Fitting an antibody to a cysteine-rich loop and a neighboring helix

This site posed two chemical problems at once. Its loops, rich in cysteine and glycine, offered backbone groups in need of hydrogen-bond partners, while a helix presented greasy side chains between charged ones. The target was a DNA-directed RNA polymerase M/15kDa subunit domain-containing protein from a Candidatus Bathyarchaeota archaeon, and the binder was an antibody Fv. All structures and binding outcomes here were predicted by computation, and none was measured.

Target sequence: MPIYYCPECGGELKYESSTKLYVCKACGRVYGFEELKTTREKFLKSIMESDEEKKKKQRKEMVKWWLSKKSGEESS

Starting design: VH: QVQLQQSGPELVKPGASVKISCKASGYTFTDYSINWVKQRPGQGLEWIGRIDPGRDYTNYSEKFKGKATLTADKSSSTAYMHLSSLTSVDSAVYFCARRGNKKSPLDAMGYWGQGTSVTVSS VL: DILLTQSPAILSVSPGERVSLSCRASQSVENLLHWYQQRTNGSPRPLIKYAKFLVSGIPSRFSGSGSGTDFTLNINSVESEDIADYFCQQGFYAPSTFGAGTKLELK

This is the structural model for those sequences.
Amino acid sequence: MPIYYCPECGGELKYESSTKLYVCKACGRVYGFEELKTTREKFLKSIMESDEEKKKKQRKEMVKWWLSKKSGEESS
Amino acid sequence: QVQLQQSGPELVKPGASVKISCKASGYTFTDYSINWVKQRPGQGLEWIGRIDPGRDYTNYSEKFKGKATLTADKSSSTAYMHLSSLTSVDSAVYFCARRGNKKSPLDAMGYWGQGTSVTVSS
Amino acid sequence: DILLTQSPAILSVSPGERVSLSCRASQSVENLLHWYQQRTNGSPRPLIKYAKFLVSGIPSRFSGSGSGTDFTLNINSVESEDIADYFCQQGFYAPSTFGAGTKLELK
Repeated sequence: MPIYYCPECGGELKYESSTKLYVCKACGRVYGFEELKTTREKFLKSIMESDEEKKKKQRKEMVKWWLSKKSGEESS
Repeated sequence: QVQLQQSGPELVKPGASVKISCKASGYTFTDYSINWVKQRPGQGLEWIGRIDPGRDYTNYSEKFKGKATLTADKSSSTAYMHLSSLTSVDSAVYFCARRGNKKSPLDAMGYWGQGTSVTVSS
Repeated sequence: DILLTQSPAILSVSPGERVSLSCRASQSVENLLHWYQQRTNGSPRPLIKYAKFLVSGIPSRFSGSGSGTDFTLNINSVESEDIADYFCQQGFYAPSTFGAGTKLELK
């Protein structure tokens, strides 16, 4: 049976077959299977949104650099 | 600046023990687990275990139970790995490592110590 | 334990070539697959996290793709500084495991 990591703290989850719940050995948080799946999806979505924000910032800085270079060329 | 500074190389005889240190700086030590990784030539990387100093939690790979013992000293922000009953298969470089992001506990290990070479020879 | 199979084991290339390194998992690890670079006598450093997200400070010539069991690391124009070992790591199932690596070398 596969052993999952806790999405909250990274500890190992213990599956309790009597309750069909996953209990984190490190932090004690309890998950159902669907909750575990949803929590993983939430973390992935957060990473995707952060990456998109980083790319937008990078593009804005490049545009600023190009505009600064163009402005300097006009004044010289 | 997050840094993990490991203790220096060890040359030891079979049957001896070593204790490798990993001093953390540049962040709150209790906010992150410290992972330990073994690297032998031609064997790649093997995860040994993890210690969470904030929760007093340790977790070991089955292969390293009985071989490795992980501890941490919160006052000095230092993690330790004790390796016992050393034999030639324990000759390796050992790394400590921390994940890159506090809010993503399964994140890639973004910060690595410089490695500690352990050589077991007669 | 999840087996990660990396291929090829050794890849010889010329500067400027496009390179693709494979990592295949013995069962689905969803997107929890990370790529690392390790230069000779150096420590590993992450390149790509969660299969496809470029780590801050890593050159954009590196990219990652895939999910589930089949993953690829691409270098779109190899530079001499990219000569290193490359490892994949899965973090979906405990214990976390690494591939045996691909050695990238110059012709």

Numbering runs sequentially along each chain. H: and L: mark the antibody's heavy and light chains, and unprefixed residues belong to the target. Each variant was compared with the working design, the best up to that point.

The first variant was L:Ala94Gly, in CDR-L3. The alanine made a backbone-to-backbone hydrogen bond with Ile3 and rested against Ile3, Tyr5 and Glu12. The change was expected to reduce affinity sharply. No reliable binding arrangement emerged, perhaps because glycine removed a useful methyl group and loosened the loop.

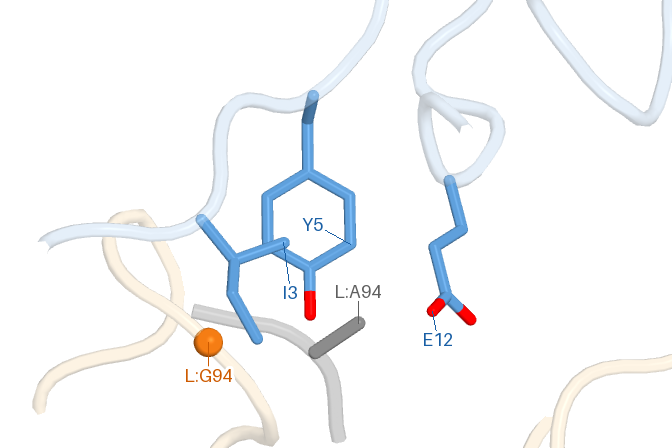
L:Ala94Gly near Ile3, Tyr5 and Glu12, with the old side chain gray, the new one orange and target residues blue. Throughout, dashed lines are the polar contacts of just the one model drawn; the text goes by what most predictions agree on, which may be fewer bonds.

L:Leu32Tyr enlarged a CDR-L1 residue that had no consistent target contact. Predicted affinity was essentially unchanged. The tyrosine only grazed Arg40, Phe43 and Leu44, apparently too lightly to help. Elsewhere, H:Pro105 reached Gly10 and L:Leu54 lost its backbone hydrogen bond to Lys54.

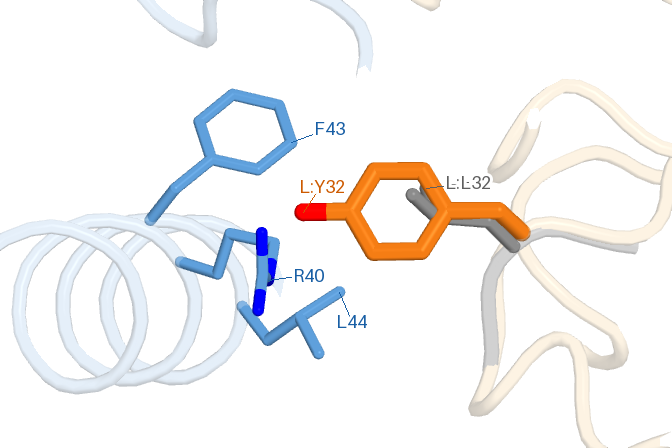
L:Leu32Tyr near Arg40, Phe43 and Leu44.

Next came H:Arg50Lys + L:Asn31Gln. The CDR-H2 arginine hydrogen-bonded to the Gly10 backbone, and the CDR-L1 asparagine lay against Leu44. This variant was expected to be a stronger binder and became the working design. Both new residues kept those contacts, while H:Asn59 stopped packing against Glu12. The contacts did not explain the gain, and neither change could be credited alone.

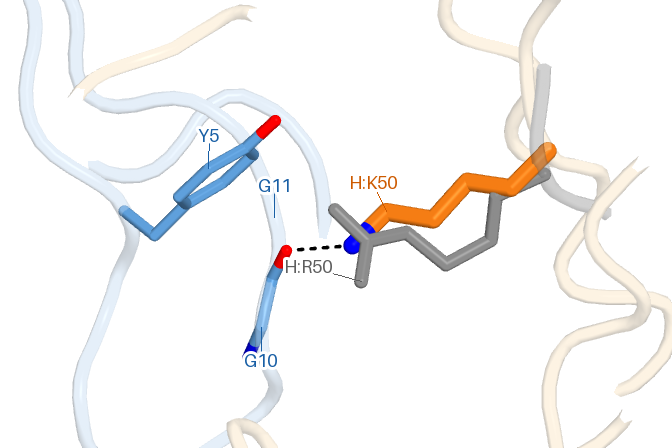
H:Arg50Lys near Tyr5, Gly10 and Gly11.

L:Ala94Gly was tried on this new background, where the alanine still bonded to Ile3 and touched Ile3 and Tyr5. The predicted effect was strongly negative. Glycine hydrogen-bonded to Tyr5 instead, L:Ser96 lost its own bond to Tyr5, and L:Gln31 left Leu44. A new salt bridge from L:Glu30 to Arg40 evidently could not compensate for the rearranged loop contacts.

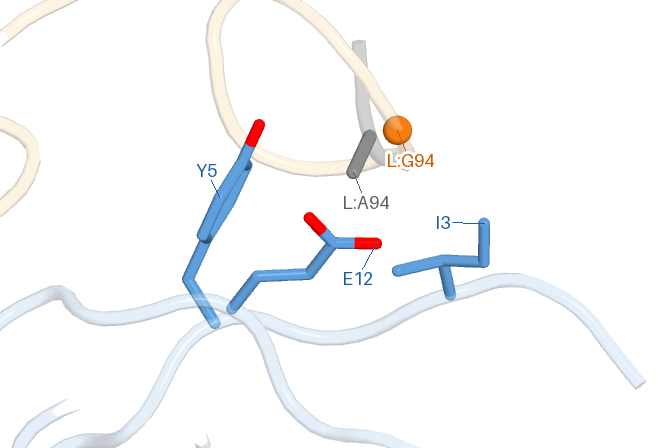
L:Ala94Gly near Ile3, Tyr5 and Glu12.

In CDR-L2, L:Leu54Ile replaced a residue that only brushed Lys54. The predicted effect was neutral. Isoleucine made no lasting contact, suggesting that this peripheral side chain mattered little.

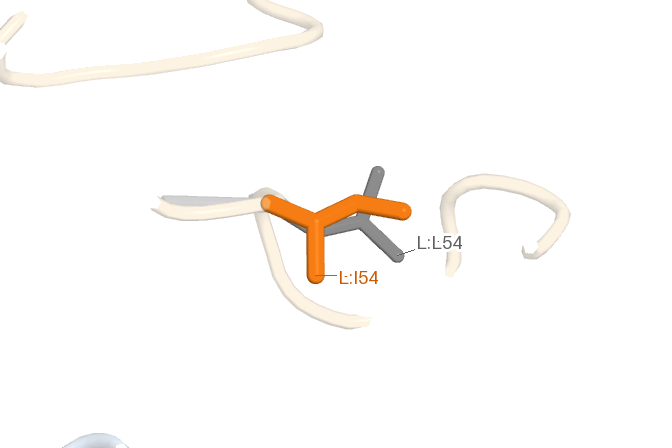
L:Leu54Ile, with no target residue close enough to draw.

H:Lys50Thr + H:Pro105Val altered the lysine bonded to the Gly10 backbone and a CDR-H3 proline lying against Glu8 and Cys9. A much weaker binder was expected. Threonine lost target contact, probably being too short, and valine settled against Cys9 and Gly10. H:Leu106 traded Tyr5 for Phe43, and light-chain contacts with the helix shifted. Either change could have been responsible.

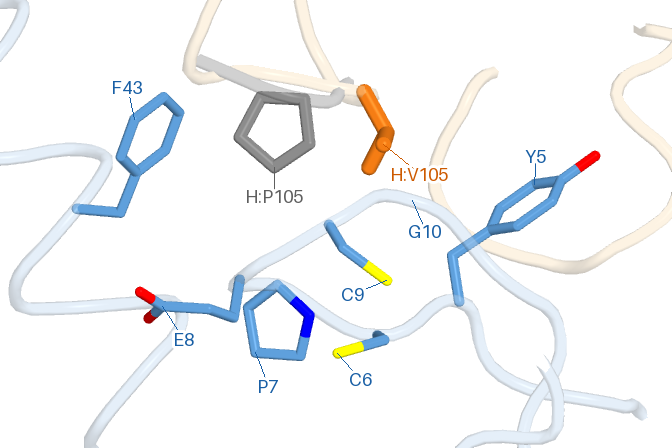
H:Pro105Val near Pro7, Glu8, Cys9, Gly10 and Phe43.

H:Tyr57Asp replaced a CDR-H2 tyrosine that covered Gly11, Lys25 and Ala26 and hydrogen-bonded to the Glu12 backbone. This was expected to reduce affinity greatly, and the complex could not be modelled with confidence. Aspartate lacked the ring's breadth and reach, and its charge may have been unwelcome near Glu12.

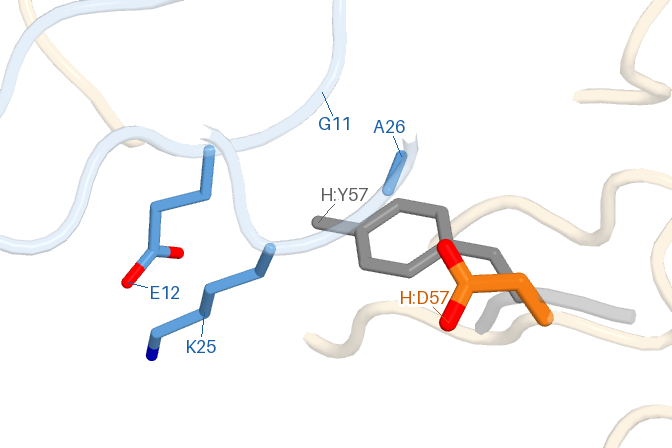
H:Tyr57Asp, laid onto the earlier design's pose, near Gly11, Glu12, Lys25 and Ala26.

H:Tyr57Asn put an uncharged amide in place of the same ring and its contacts. The predicted effect was negative. Asparagine reached only Ala26, and H:Pro105 slipped off Glu8. Charge alone therefore seemed unlikely to explain the aspartate result, since a short neutral residue also left the patch uncovered.

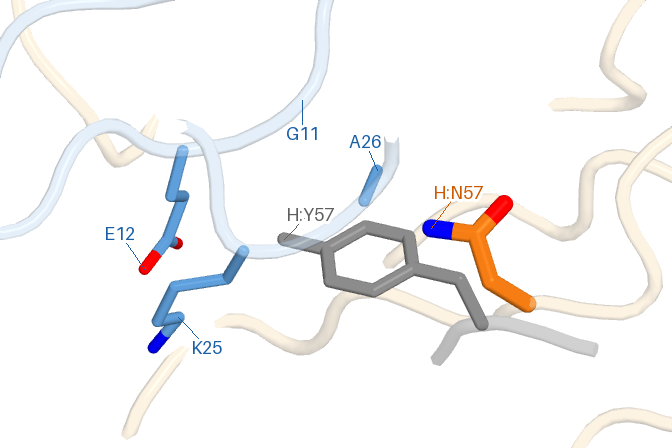
H:Tyr57Asn near Gly11, Glu12, Lys25 and Ala26.

L:Phe53Val shrank a CDR-L2 residue that leaned on Ile47, Met48 and Asp51 of the helix. The change was expected to enhance affinity and entered the working design. Valine kept Met48 and Asp51, while L:Leu32 and L:Tyr50 gained Leu44 and L:Lys52 gained Met48. Removing the bulky ring probably let neighboring residues settle closer to the helix.

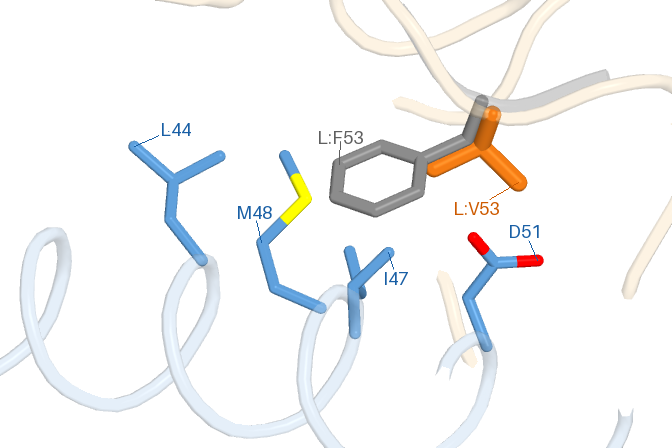
L:Phe53Val near Leu44, Ile47, Met48 and Asp51.

With that valine in place, L:Ala94Gly again removed the methyl group lying against Ile3 and Tyr5. The variant was expected to be a weaker binder. This time the backbone bond to Ile3 survived and only the packing disappeared, suggesting that the methyl group mattered in its own right.

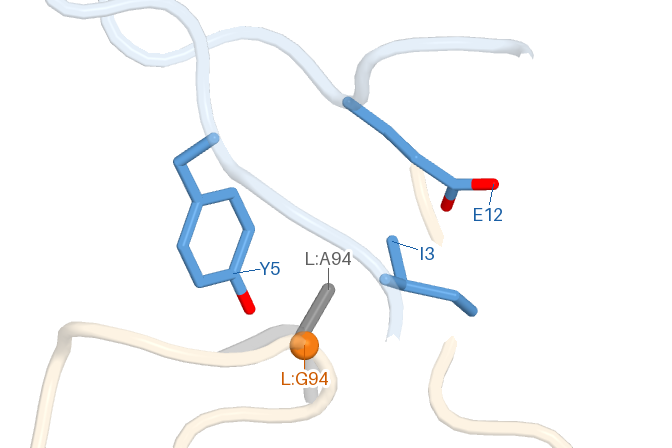
L:Ala94Gly near Ile3, Tyr5 and Glu12.

H:Arg55Ile + H:Tyr57Ile replaced the CDR-H2 arginine resting on Ala26 and Cys27, along with the tyrosine spanning Gly11, Glu12, Lys25 and Ala26. The pair was expected to reduce affinity. H:Ile55 only skimmed Ala26, H:Ile57 touched Ala26 alone, and H:Asn59 lost its hydrogen bond to Glu12. Hydrophobicity seemed a poor substitute for reach, though the arginine's share remained unknown.

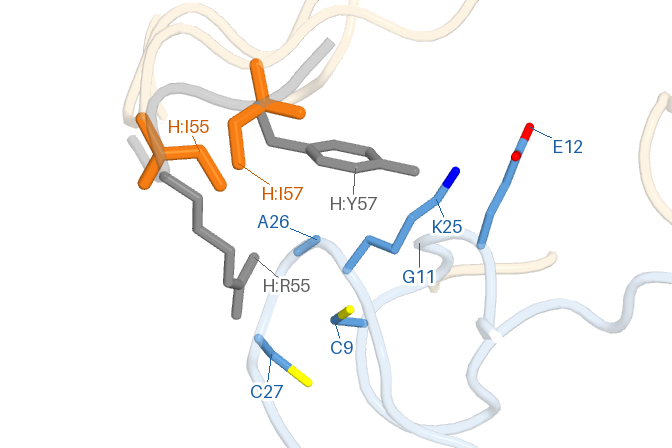
H:Arg55Ile + H:Tyr57Ile near Gly11, Glu12, Lys25, Ala26 and Cys27.

H:Lys103Arg exchanged positive residues at a CDR-H3 position without stable target contact. Little difference in affinity was expected. Arginine made only glancing contact with Phe43, so its guanidinium group apparently found no useful partner.

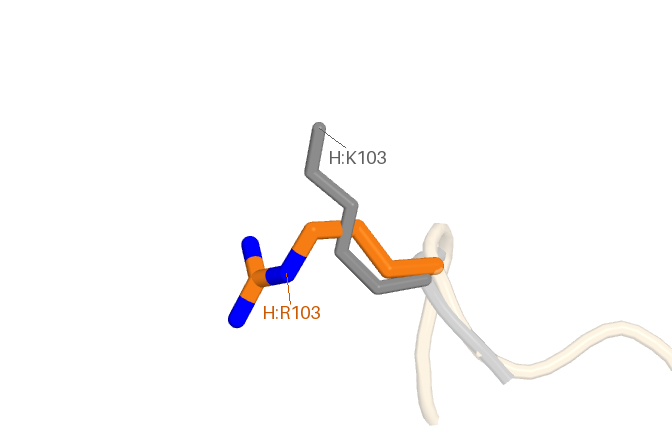
H:Lys103Arg, with no target residue close enough to draw.

H:Pro105Asn replaced the proline beside Glu8 and Cys9 with a polar residue. The predicted effect was negative. Asparagine hydrogen-bonded to the Glu8 backbone and touched Cys9 and Gly10, but H:Leu106 lost Tyr5. Proline's ring may have held the loop in a shape worth more than the added bond.

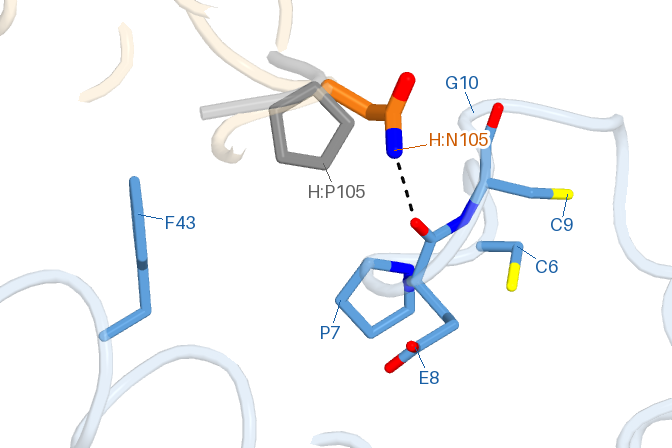
H:Pro105Asn near Pro7, Glu8, Cys9, Gly10 and Phe43.

Next door, H:Ser104Ile put a branched hydrocarbon where serine had touched Phe43. A stronger binder was expected, and the change joined the working design. Isoleucine met Ile47 and H:Pro105 gained Pro7, although L:Leu32 and L:Tyr50 left Leu44 and L:Tyr50 also left Phe43. The nonpolar side chain probably suited this greasy helix face better than a hydroxyl.

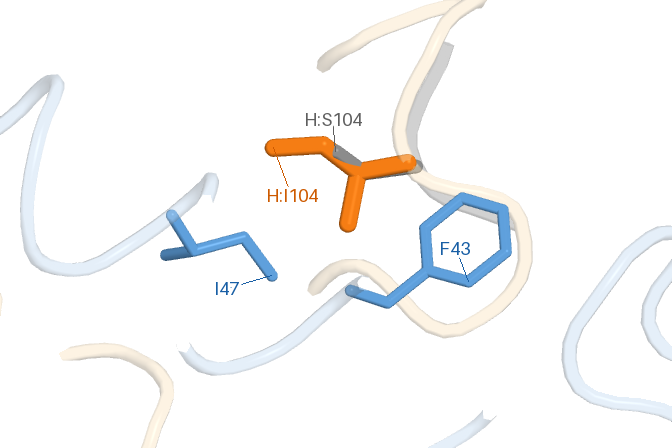
H:Ser104Ile near Phe43 and Ile47.

H:Pro105Asn + L:Tyr93Val replaced the proline, now against Pro7, Glu8 and Cys9, and a CDR-L3 tyrosine against Pro2 and Tyr4. The predicted effect was strongly negative. Asparagine again bonded to the Glu8 backbone and touched Cys9 and Gly10, but missed Pro7. Valine kept the tyrosine's partners, perhaps covering them less fully, although it was never tested alone.

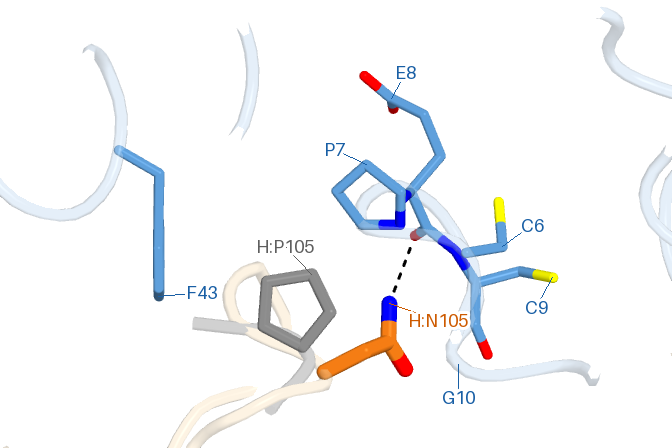
H:Pro105Asn near Pro7, Glu8, Cys9, Gly10 and Phe43.

H:Lys103Arg returned, with the lysine now just brushing Phe43. Predicted affinity stayed about level. Arginine brushed the same residue, consistent with a position at the interface's edge.

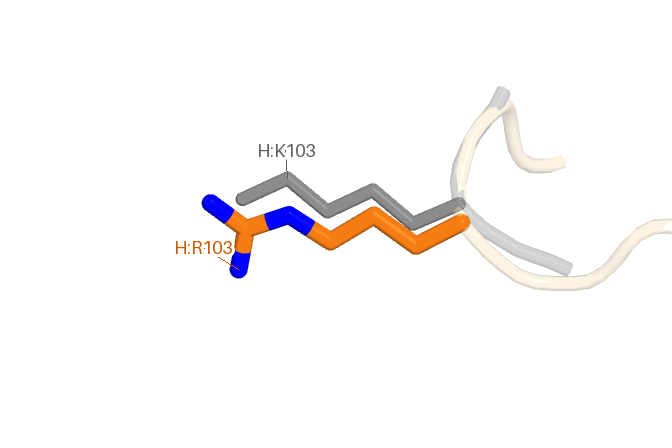
H:Lys103Arg, with no target residue close enough to draw.

H:Pro105Asn was then made alone, removing the ring that met Pro7, Glu8 and Cys9. It was expected to reduce affinity. Asparagine bonded to the Glu8 backbone and touched Glu8 and Cys9, but the Pro7 contact vanished and H:Leu106 left Tyr5. The larger predicted loss with L:Tyr93Val included suggested that this tyrosine contributed too.

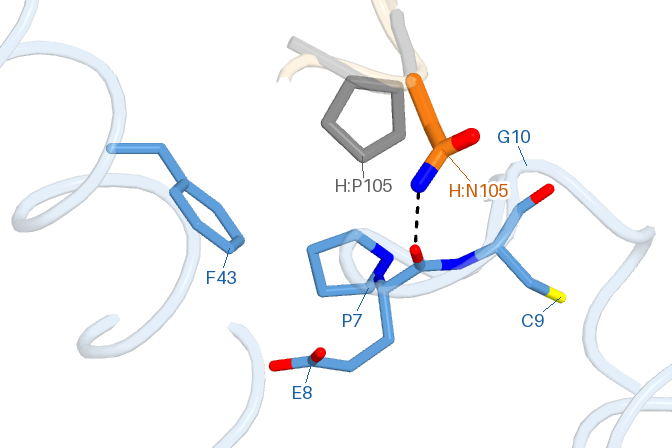
H:Pro105Asn near Pro7, Glu8, Cys9, Gly10 and Phe43.

L:Pro95Asp changed a CDR-L3 proline that made only faint contact with Tyr5. The variant was expected to be a far weaker binder. Aspartate touched Tyr5 just as faintly, but H:Ile104 moved from Ile47 to Phe43, H:Pro105 lost Pro7, and L:Val53 lost Met48. The proline probably shaped its loop and thereby helped seat the whole antibody.

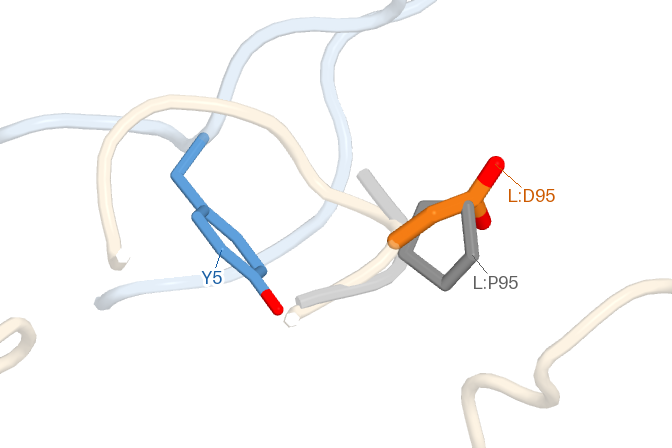
L:Pro95Asp near Tyr5.

The best design overall carried H:Arg50Lys + H:Ser104Ile + L:Asn31Gln + L:Phe53Val. It was expected to be a much stronger binder than the start, with moderate confidence in its modelled interface.

Final design: VH: QVQLQQSGPELVKPGASVKISCKASGYTFTDYSINWVKQRPGQGLEWIGKIDPGRDYTNYSEKFKGKATLTADKSSSTAYMHLSSLTSVDSAVYFCARRGNKKIPLDAMGYWGQGTSVTVSS VL: DILLTQSPAILSVSPGERVSLSCRASQSVEQLLHWYQQRTNGSPRPLIKYAKVLVSGIPSRFSGSGSGTDFTLNINSVESEDIADYFCQQGFYAPSTFGAGTKLELK

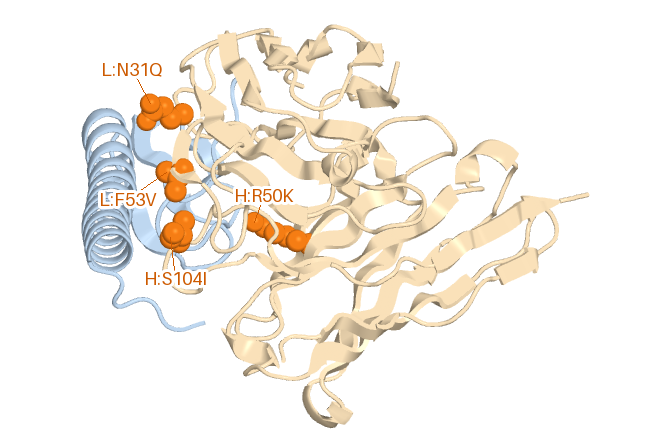
The whole final complex, with the target pale blue, the binder pale orange and side chains that differ from the start as orange spheres.

Along the target's loops, the predictions favored a broad aromatic residue, H:Tyr57, spanning Gly11 to Ala26 and bonding to the Glu12 backbone. They favored L:Ala94, whose methyl met Ile3 and Tyr5 while its backbone paired with Ile3, and the rigid H:Pro105 and L:Pro95. With less direct evidence, they supported a long hydrogen-bond donor at H:50 for Gly10 and an aromatic at L:93 for Pro2 and Tyr4. On the helix, they favored moderately sized, branched nonpolar residues: H:Ile104 against Ile47 and L:Val53 against Met48.

The changes to avoid, by these predictions, were glycine at L:94, shorter side chains at H:57 and replacement of either proline, even when that added a hydrogen bond. The swaps tried at L:32, L:54 and H:103 made little predicted difference.